# Side-chain replacements in a minibinder against an ACT domain protein

The target is an ACT domain-containing protein from Actinomycetota, possibly a single domain of the full protein.

Target sequence: MLEEIVVQTKDEPGTLAGVGELLGNAGVNIETLAASNVFGSGVVHIVVDDGEDAAELLRSNGYKVISCRSVMTATLDDSPGALGQYCRRLADAGVEISAAYMAKRAGGESELIFAVDDLEAAQGA

Starting binder, 92 residues: SLSEEEVITVKLKSLKGLSSASFFDEAFDIAMEETLKAFGLTADDISKVKSFAIILENGLAILNVLFDDGSVATAVFDEDGNLVIRLRRADS

This is the structural model for those sequences.
Amino acid sequence: MLEEIVVQTKDEPGTLAGVGELLGNAGVNIETLAASNVFGSGVVHIVVDDGEDAAELLRSNGYKVISCRSVMTATLDDSPGALGQYCRRLADAGVEISAAYMAKRAGGESELIFAVDDLEAAQGA
Amino acid sequence: SLSEEEVITVKLKSLKGLSSASFFDEAFDIAMEETLKAFGLTADDISKVKSFAIILENGLAILNVLFDDGSVATAVFDEDGNLVIRLRRADS
């Protein structure tokens, strides 16, 4: 199951590489990541398989884990409107989306990953 | 990290008044394209993209491109759609 880990870090060069090396050396597959430096501190969003082990590893190595939550995955074809129809179902269920991740695949197929405020409601939609 | 300021002419669609679902429905491909433009990248560089992320946080849109070589390009846009942060990192 994919999970999103949010980590607060010091805004220093090499911090993102350090996270990647720590997880990679532990055999953790990073699906994707995003980093920002908006408010004087670094925030890293990391999508991994089995986030409980990854979050514990990060904490034990001095990283401040803000959250670790399950994320919703969807594989949508490339047809126009497929994403919009999916997003409308989420909105109708009262689900807010805080992050979306897209991994391109050969042949034009896309895997989408959504961080949402109510995973149970999102899955029931 | 970047060594010099670059002239940034890229503007993302305004986030004001959009629900999160409406933003993601309309913006996903545009946000990818605008992020690549922010870094001076071309259509050839699109083939090197492994994954793409859009994060809405604190009234900002954080757009992140992960390339096949492990490098990361991150662009941050404000509520009016202006590029306010641009970062490129090698991920070794």

The target site comprises a strand edge from S98 to M102, a helix carrying L83, G84, C87 and R88, and a strand-and-loop surface around S36, V38 and H45. All structures and binding effects here are computed, not measured, and may be mistaken.

Each variant makes one replacement in the parent sequence, the best design up to that point.

## F to M at position 24

Binder F24, in the first helix, rests against target I97, A99 and A100. How does methionine compare?

Result: Predicted affinity increases greatly, and M24 is carried forward. The binder shifts, and M24 meets target L83 and C87 instead. A flexible, unbranched side chain may settle against this hydrophobic surface more easily than a rigid ring.

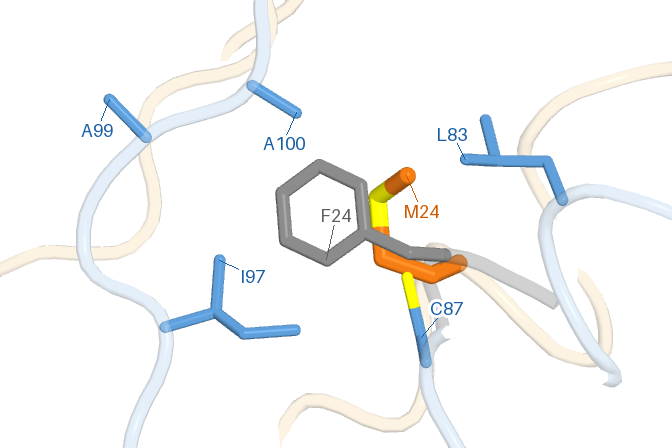
F to M at position 24, with the old side chain gray, the new one orange, and target L83, C87, I97, A99 and A100 blue. Only one of the repeated predictions is pictured each time, with dashes for its possible hydrogen bonds; the text follows the consensus of the predictions, so the two can differ.

## I to N at position 46

What happens when this hydrophobic binder loop residue becomes polar?

Result: There is a large predicted gain, and N46 joins the parent sequence. The backbone hydrogen bond to target R105 persists, while binder A21, M24 and D25 gain contacts with target A91, I97 and G84, respectively. Asparagine may favor a loop shape that seats the helix better.

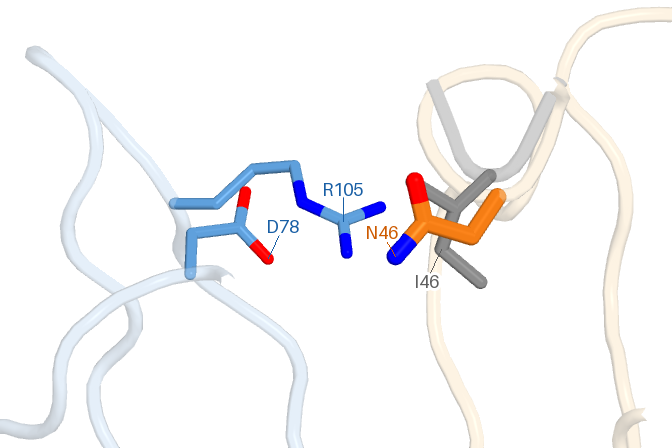
I to N at position 46 near target D78 and R105, with the old binder overlaid on the new pose.

## L to Y at position 56

Binder L56, in the second strand, forms a backbone hydrogen bond with target S98. What does tyrosine do here?

Result: The variant is inferior by the score. Tyrosine keeps the bond and adds packing against S98, but binder A21 loses target A91. The larger ring may disturb the seating of the helix.

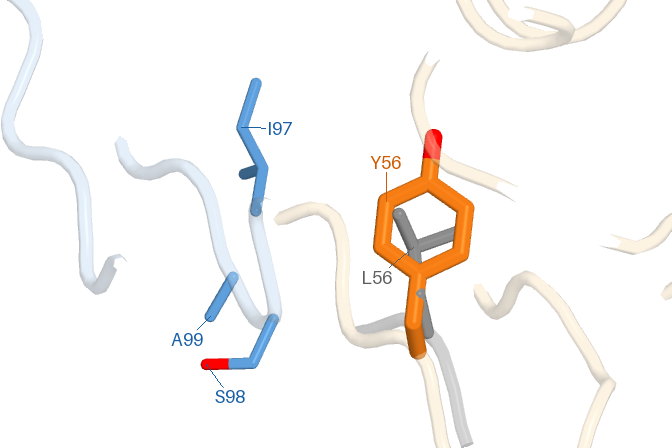
L to Y at position 56, beside target I97, S98 and A99.

## I to L at position 62

Binder I62, in the third strand, touches target S36. Does moving its branch point matter?

Result: Predicted affinity decreases. Leucine still touches S36, and binder E57 gains a salt bridge to target R69, but binder M24 loses target I97. Isoleucine's stronger preference for strands is a possible reason, though the contacts do not settle it.

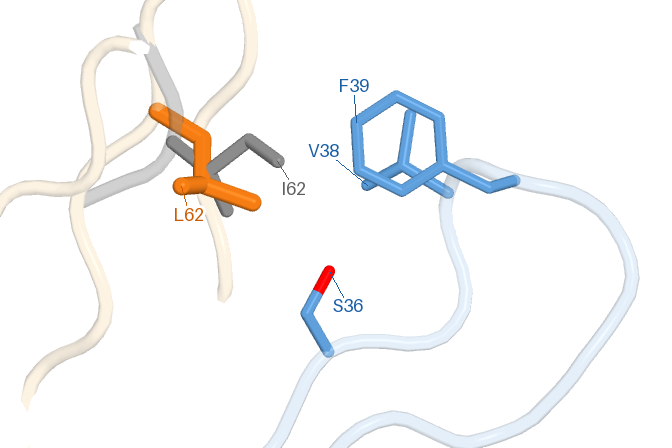
I to L at position 62, with target S36, V38 and F39.

## V to L at position 49

The backbone of binder loop residue V49 bonds to target R105. What follows from a longer side chain?

Result: Leucine is expected to reduce affinity sharply. The hydrogen bond survives, but binder A21 and S51 lose target A91 and A103, respectively. The loop may accommodate leucine poorly, although these modest changes hardly explain so large an effect.

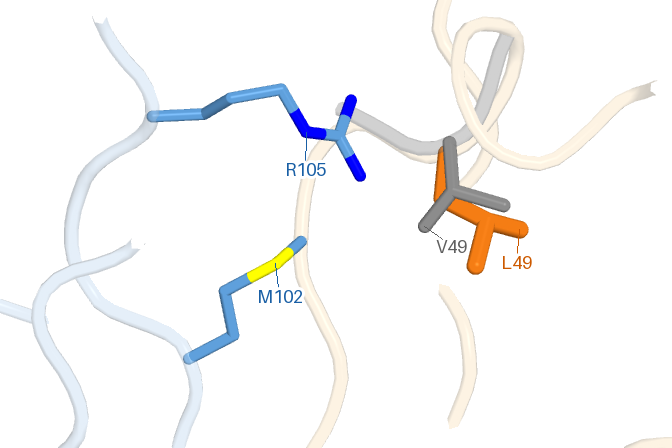
V to L at position 49, near target M102 and R105.

## I to V at position 55

Binder I55, in the second strand, lies against target S36 and H45. How does it fare with one carbon fewer?

Result: The replacement brings a predicted loss. Valine keeps H45 but trades S36 for target A99. Both residues suit strands, so isoleucine's extra reach probably fills this space better.

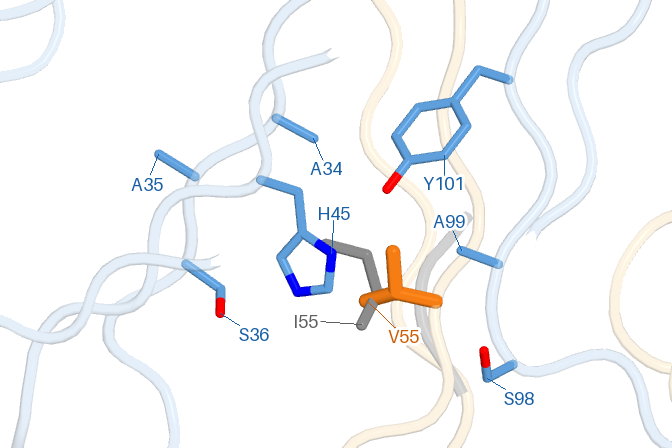
I to V at position 55, among target residues including S36, H45 and A99.

## A to V at position 53

On the same strand, binder A53 faces target Y101. What is the effect of two more methyl groups?

Result: Predicted affinity decreases. Valine retains Y101 and also reaches target A34. The added contact may reflect crowding in a space better sized for alanine.

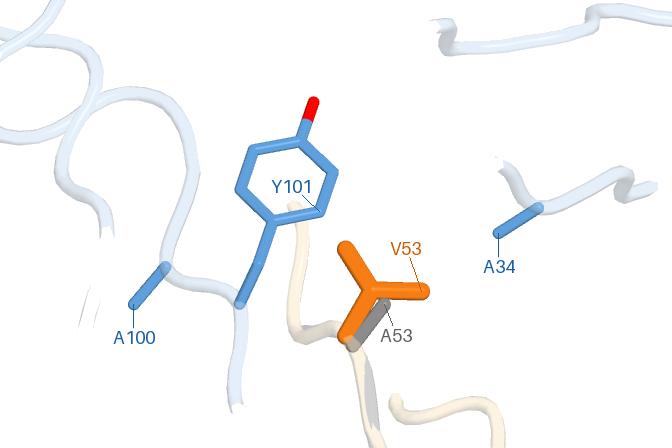
A to V at position 53, with target A34, A100 and Y101.

## L to P at position 60

Binder L60, in the third strand, contacts target V38. What does proline change?

Result: Predicted affinity is about the same, and the parent sequence keeps leucine. Proline touches target F39 instead. The binder helix loses contacts, while binder E57 approaches both an opposite charge, target R69, and a like one, target E4. These changes may roughly cancel.

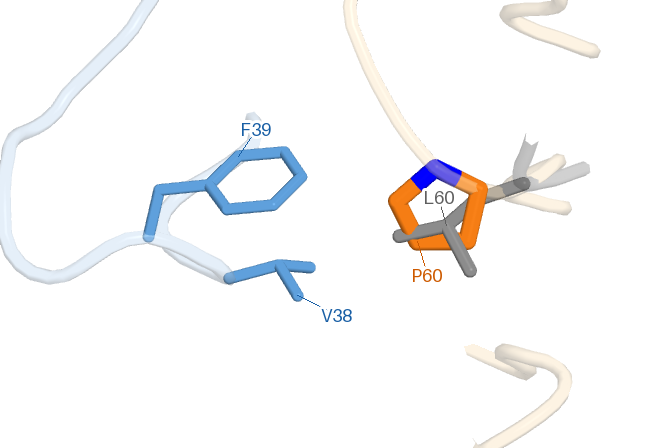
L to P at position 60, beside target V38 and F39.

## F to H at position 52

Binder F52, in the second strand, nestles among target L83, M102 and L112 and pairs with the M102 backbone. How does a different ring perform?

Result: Histidine is far inferior by the score. The binder can no longer be placed reliably, so its new contacts are unknown. A smaller, polar ring probably matches this hydrophobic pocket poorly.

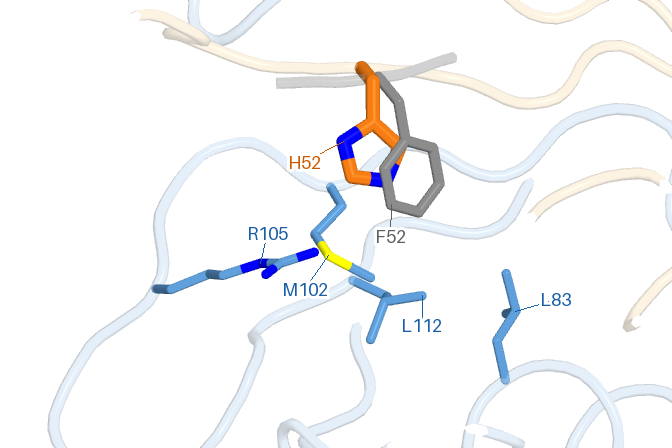
F to H at position 52, with target L83, M102, R105 and L112.

## S to I at position 20

Binder S20, in the first helix, hydrogen-bonds to target E96. What if it becomes hydrophobic?

Result: Isoleucine is expected to reduce affinity. It gives up the bond and lies against target I97, S98 and A99. The binder shifts, gaining backbone bonds to target K104 but losing several helix contacts. Serine's small hydroxyl side chain may help position the helix.

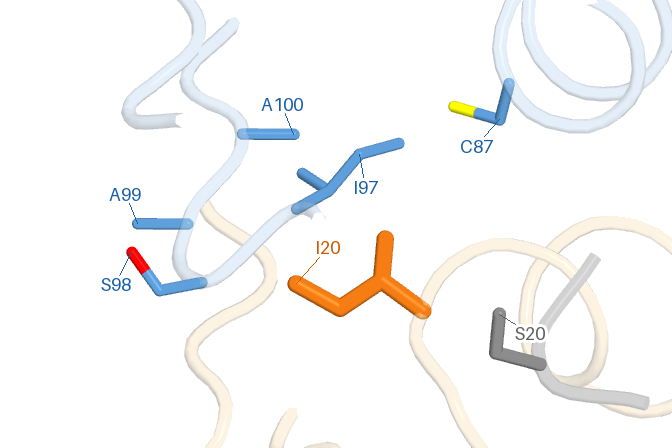
S to I at position 20 near target I97, S98 and A99, with the old binder overlaid on the new pose.

## F to R at position 52

How does a long, charged binder side chain fare against target L83, M102 and L112?

Result: The predicted loss is large, and no dependable bound arrangement emerges. Burying a charge among nonpolar groups is costly. Together with the histidine variant, this suggests that the pocket needs a hydrophobic occupant.

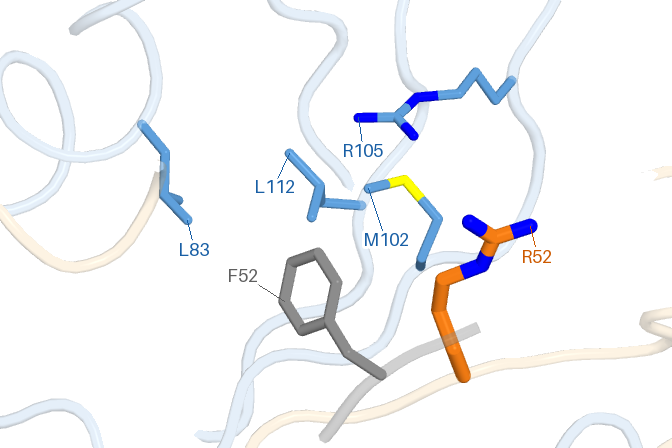
F to R at position 52, with target L83, M102, R105 and L112.

## D to A at position 25

Binder D25, in the first helix, touches target G84 and forms a salt bridge with target R88. What does trimming it to alanine do?

Result: Predicted affinity increases, and A25 enters the parent sequence. G84 remains in contact, though the salt bridge goes, as does the bond from binder N46 to target R105. Binder A21, M24 and A43 gain target L90, A100 and P80, respectively. Small, helix-favoring alanine plausibly allows a closer fit over the glycine.

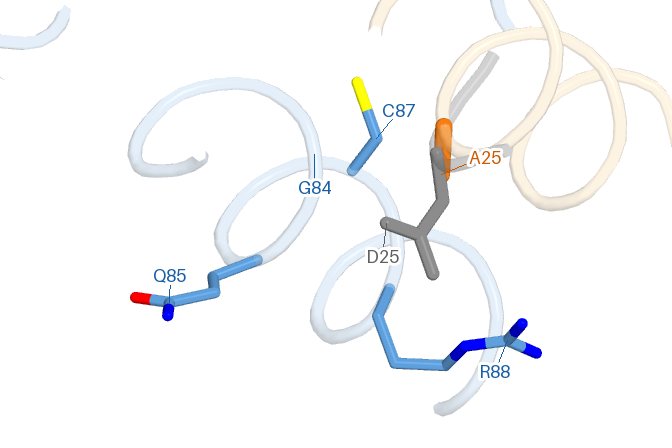
D to A at position 25, facing target G84, Q85, C87 and R88.

## L to S at position 56

What does a small, polar binder residue do opposite target S98?

Result: Serine gives a predicted loss. It preserves the backbone bond and adds packing against S98, but binder S20, A21 and M24 each lose a contact. Tyrosine also costs a helix contact, so leucine's medium-sized hydrophobic shape may support the helix from within the binder.

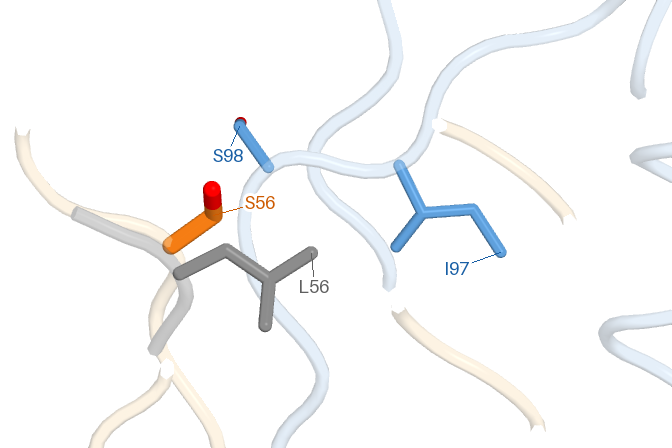
L to S at position 56, beside target I97 and S98.

## A to M at position 25

Binder A25 touches only target G84. What comes of extending it to methionine?

Result: Predicted affinity decreases steeply. Methionine also reaches target L83 and C87, but binder S20 loses its bond to the target I97 backbone, and binder A21 loses target L90 and I97. The bulk may wedge the helices apart, consistent with alanine's advantage over aspartate.

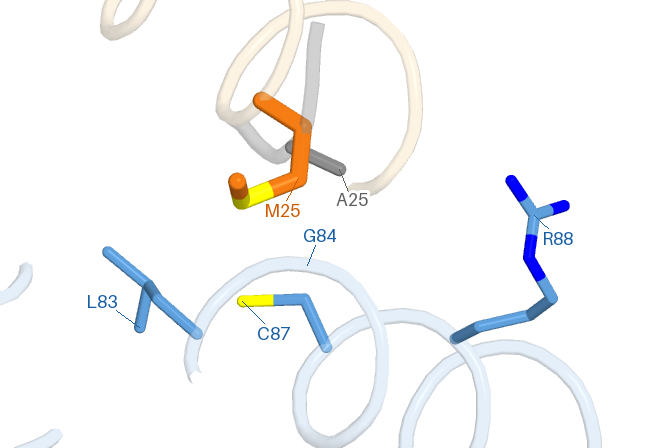
A to M at position 25, facing target L83, G84, C87 and R88.

## S to E at position 22

Binder S22, in the first helix, hydrogen-bonds to target R88. How does a negative charge compare?

Result: The two are about level by the score, and serine stays. Glutamate forms no salt bridge with R88 and only grazes target A91. Binder A25 gains contact with R88, perhaps offsetting the lost bond.

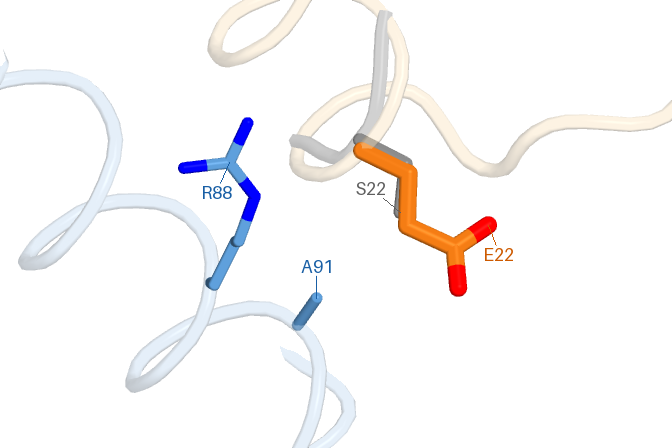
S to E at position 22, near target R88 and A91.

## I to F at position 54

Binder I54, in the second strand, meets target A100 through both packing and a backbone hydrogen bond. What does an aromatic ring do here?

Result: Phenylalanine is expected to reduce affinity. The bond holds but the packing disappears, and binder A21 and M24 lose contacts. The ring may crowd the binder helix away from the target.

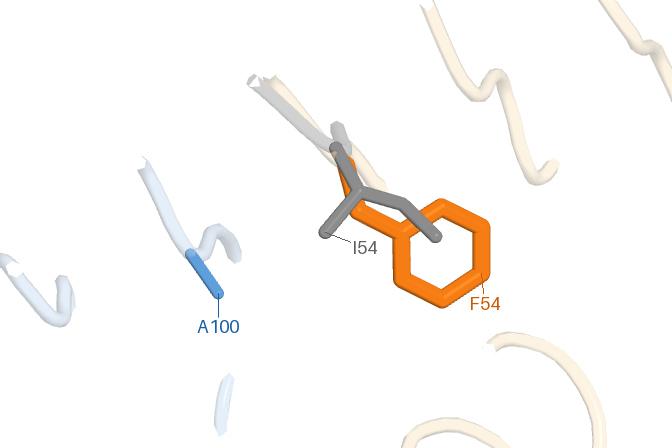
I to F at position 54, opposite target A100.

## I to V at position 54

How does the binder fare with a shorter branched residue opposite target A100?

Result: Predicted affinity is essentially unchanged, and the parent sequence retains isoleucine. Valine also keeps the backbone bond and loses the packing, but it spares the helix contacts. This points to bulk as the likelier problem with phenylalanine.

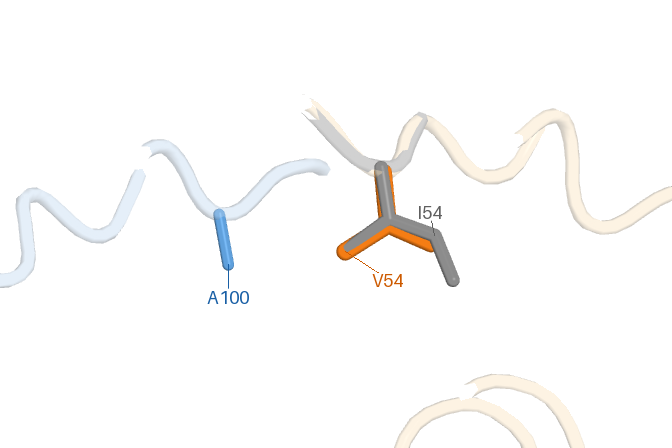
I to V at position 54, opposite target A100.

## What the target wants from a binder

The best design combines F to M at position 24, I to N at position 46 and D to A at position 25. It is far superior to the start by the score, and its interface is modelled with confidence.

Final sequence: SLSEEEVITVKLKSLKGLSSASFMAEAFDIAMEETLKAFGLTADDNSKVKSFAIILENGLAILNVLFDDGSVATAVFDEDGNLVIRLRRADS

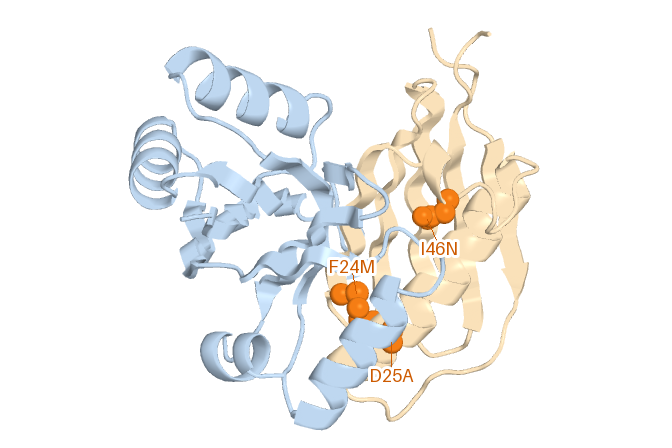
The whole final complex, with the target pale blue, the binder pale orange and the side chains that differ from the start as orange spheres.

The predictions favor a binder strand whose positions 52, 54 and 56 pair with the backbone of target M102, A100 and S98. Along it, they prefer phenylalanine at 52 for the hydrophobic pocket, small alanine at 53, isoleucine or valine at 54, isoleucine at 55 and leucine at 56. On the next binder strand, I62 covers target S36 and V38.

In the binder helix, they favor S20 for hydrogen bonds to target E96 and I97, flexible M24 against target C87, I97, A99 and A100, and compact A25 over target G84. The binder loop does best with V49 and with polar N46, which bonds to target D78 in the final model.

The predictions argue most strongly against polar or charged residues at binder position 52 and extra bulk at 25 or 49, and also against larger side chains at 20, 53 and 54. A side chain that touches more of the target can still lower predicted affinity, particularly when the binder helix loses contacts in exchange.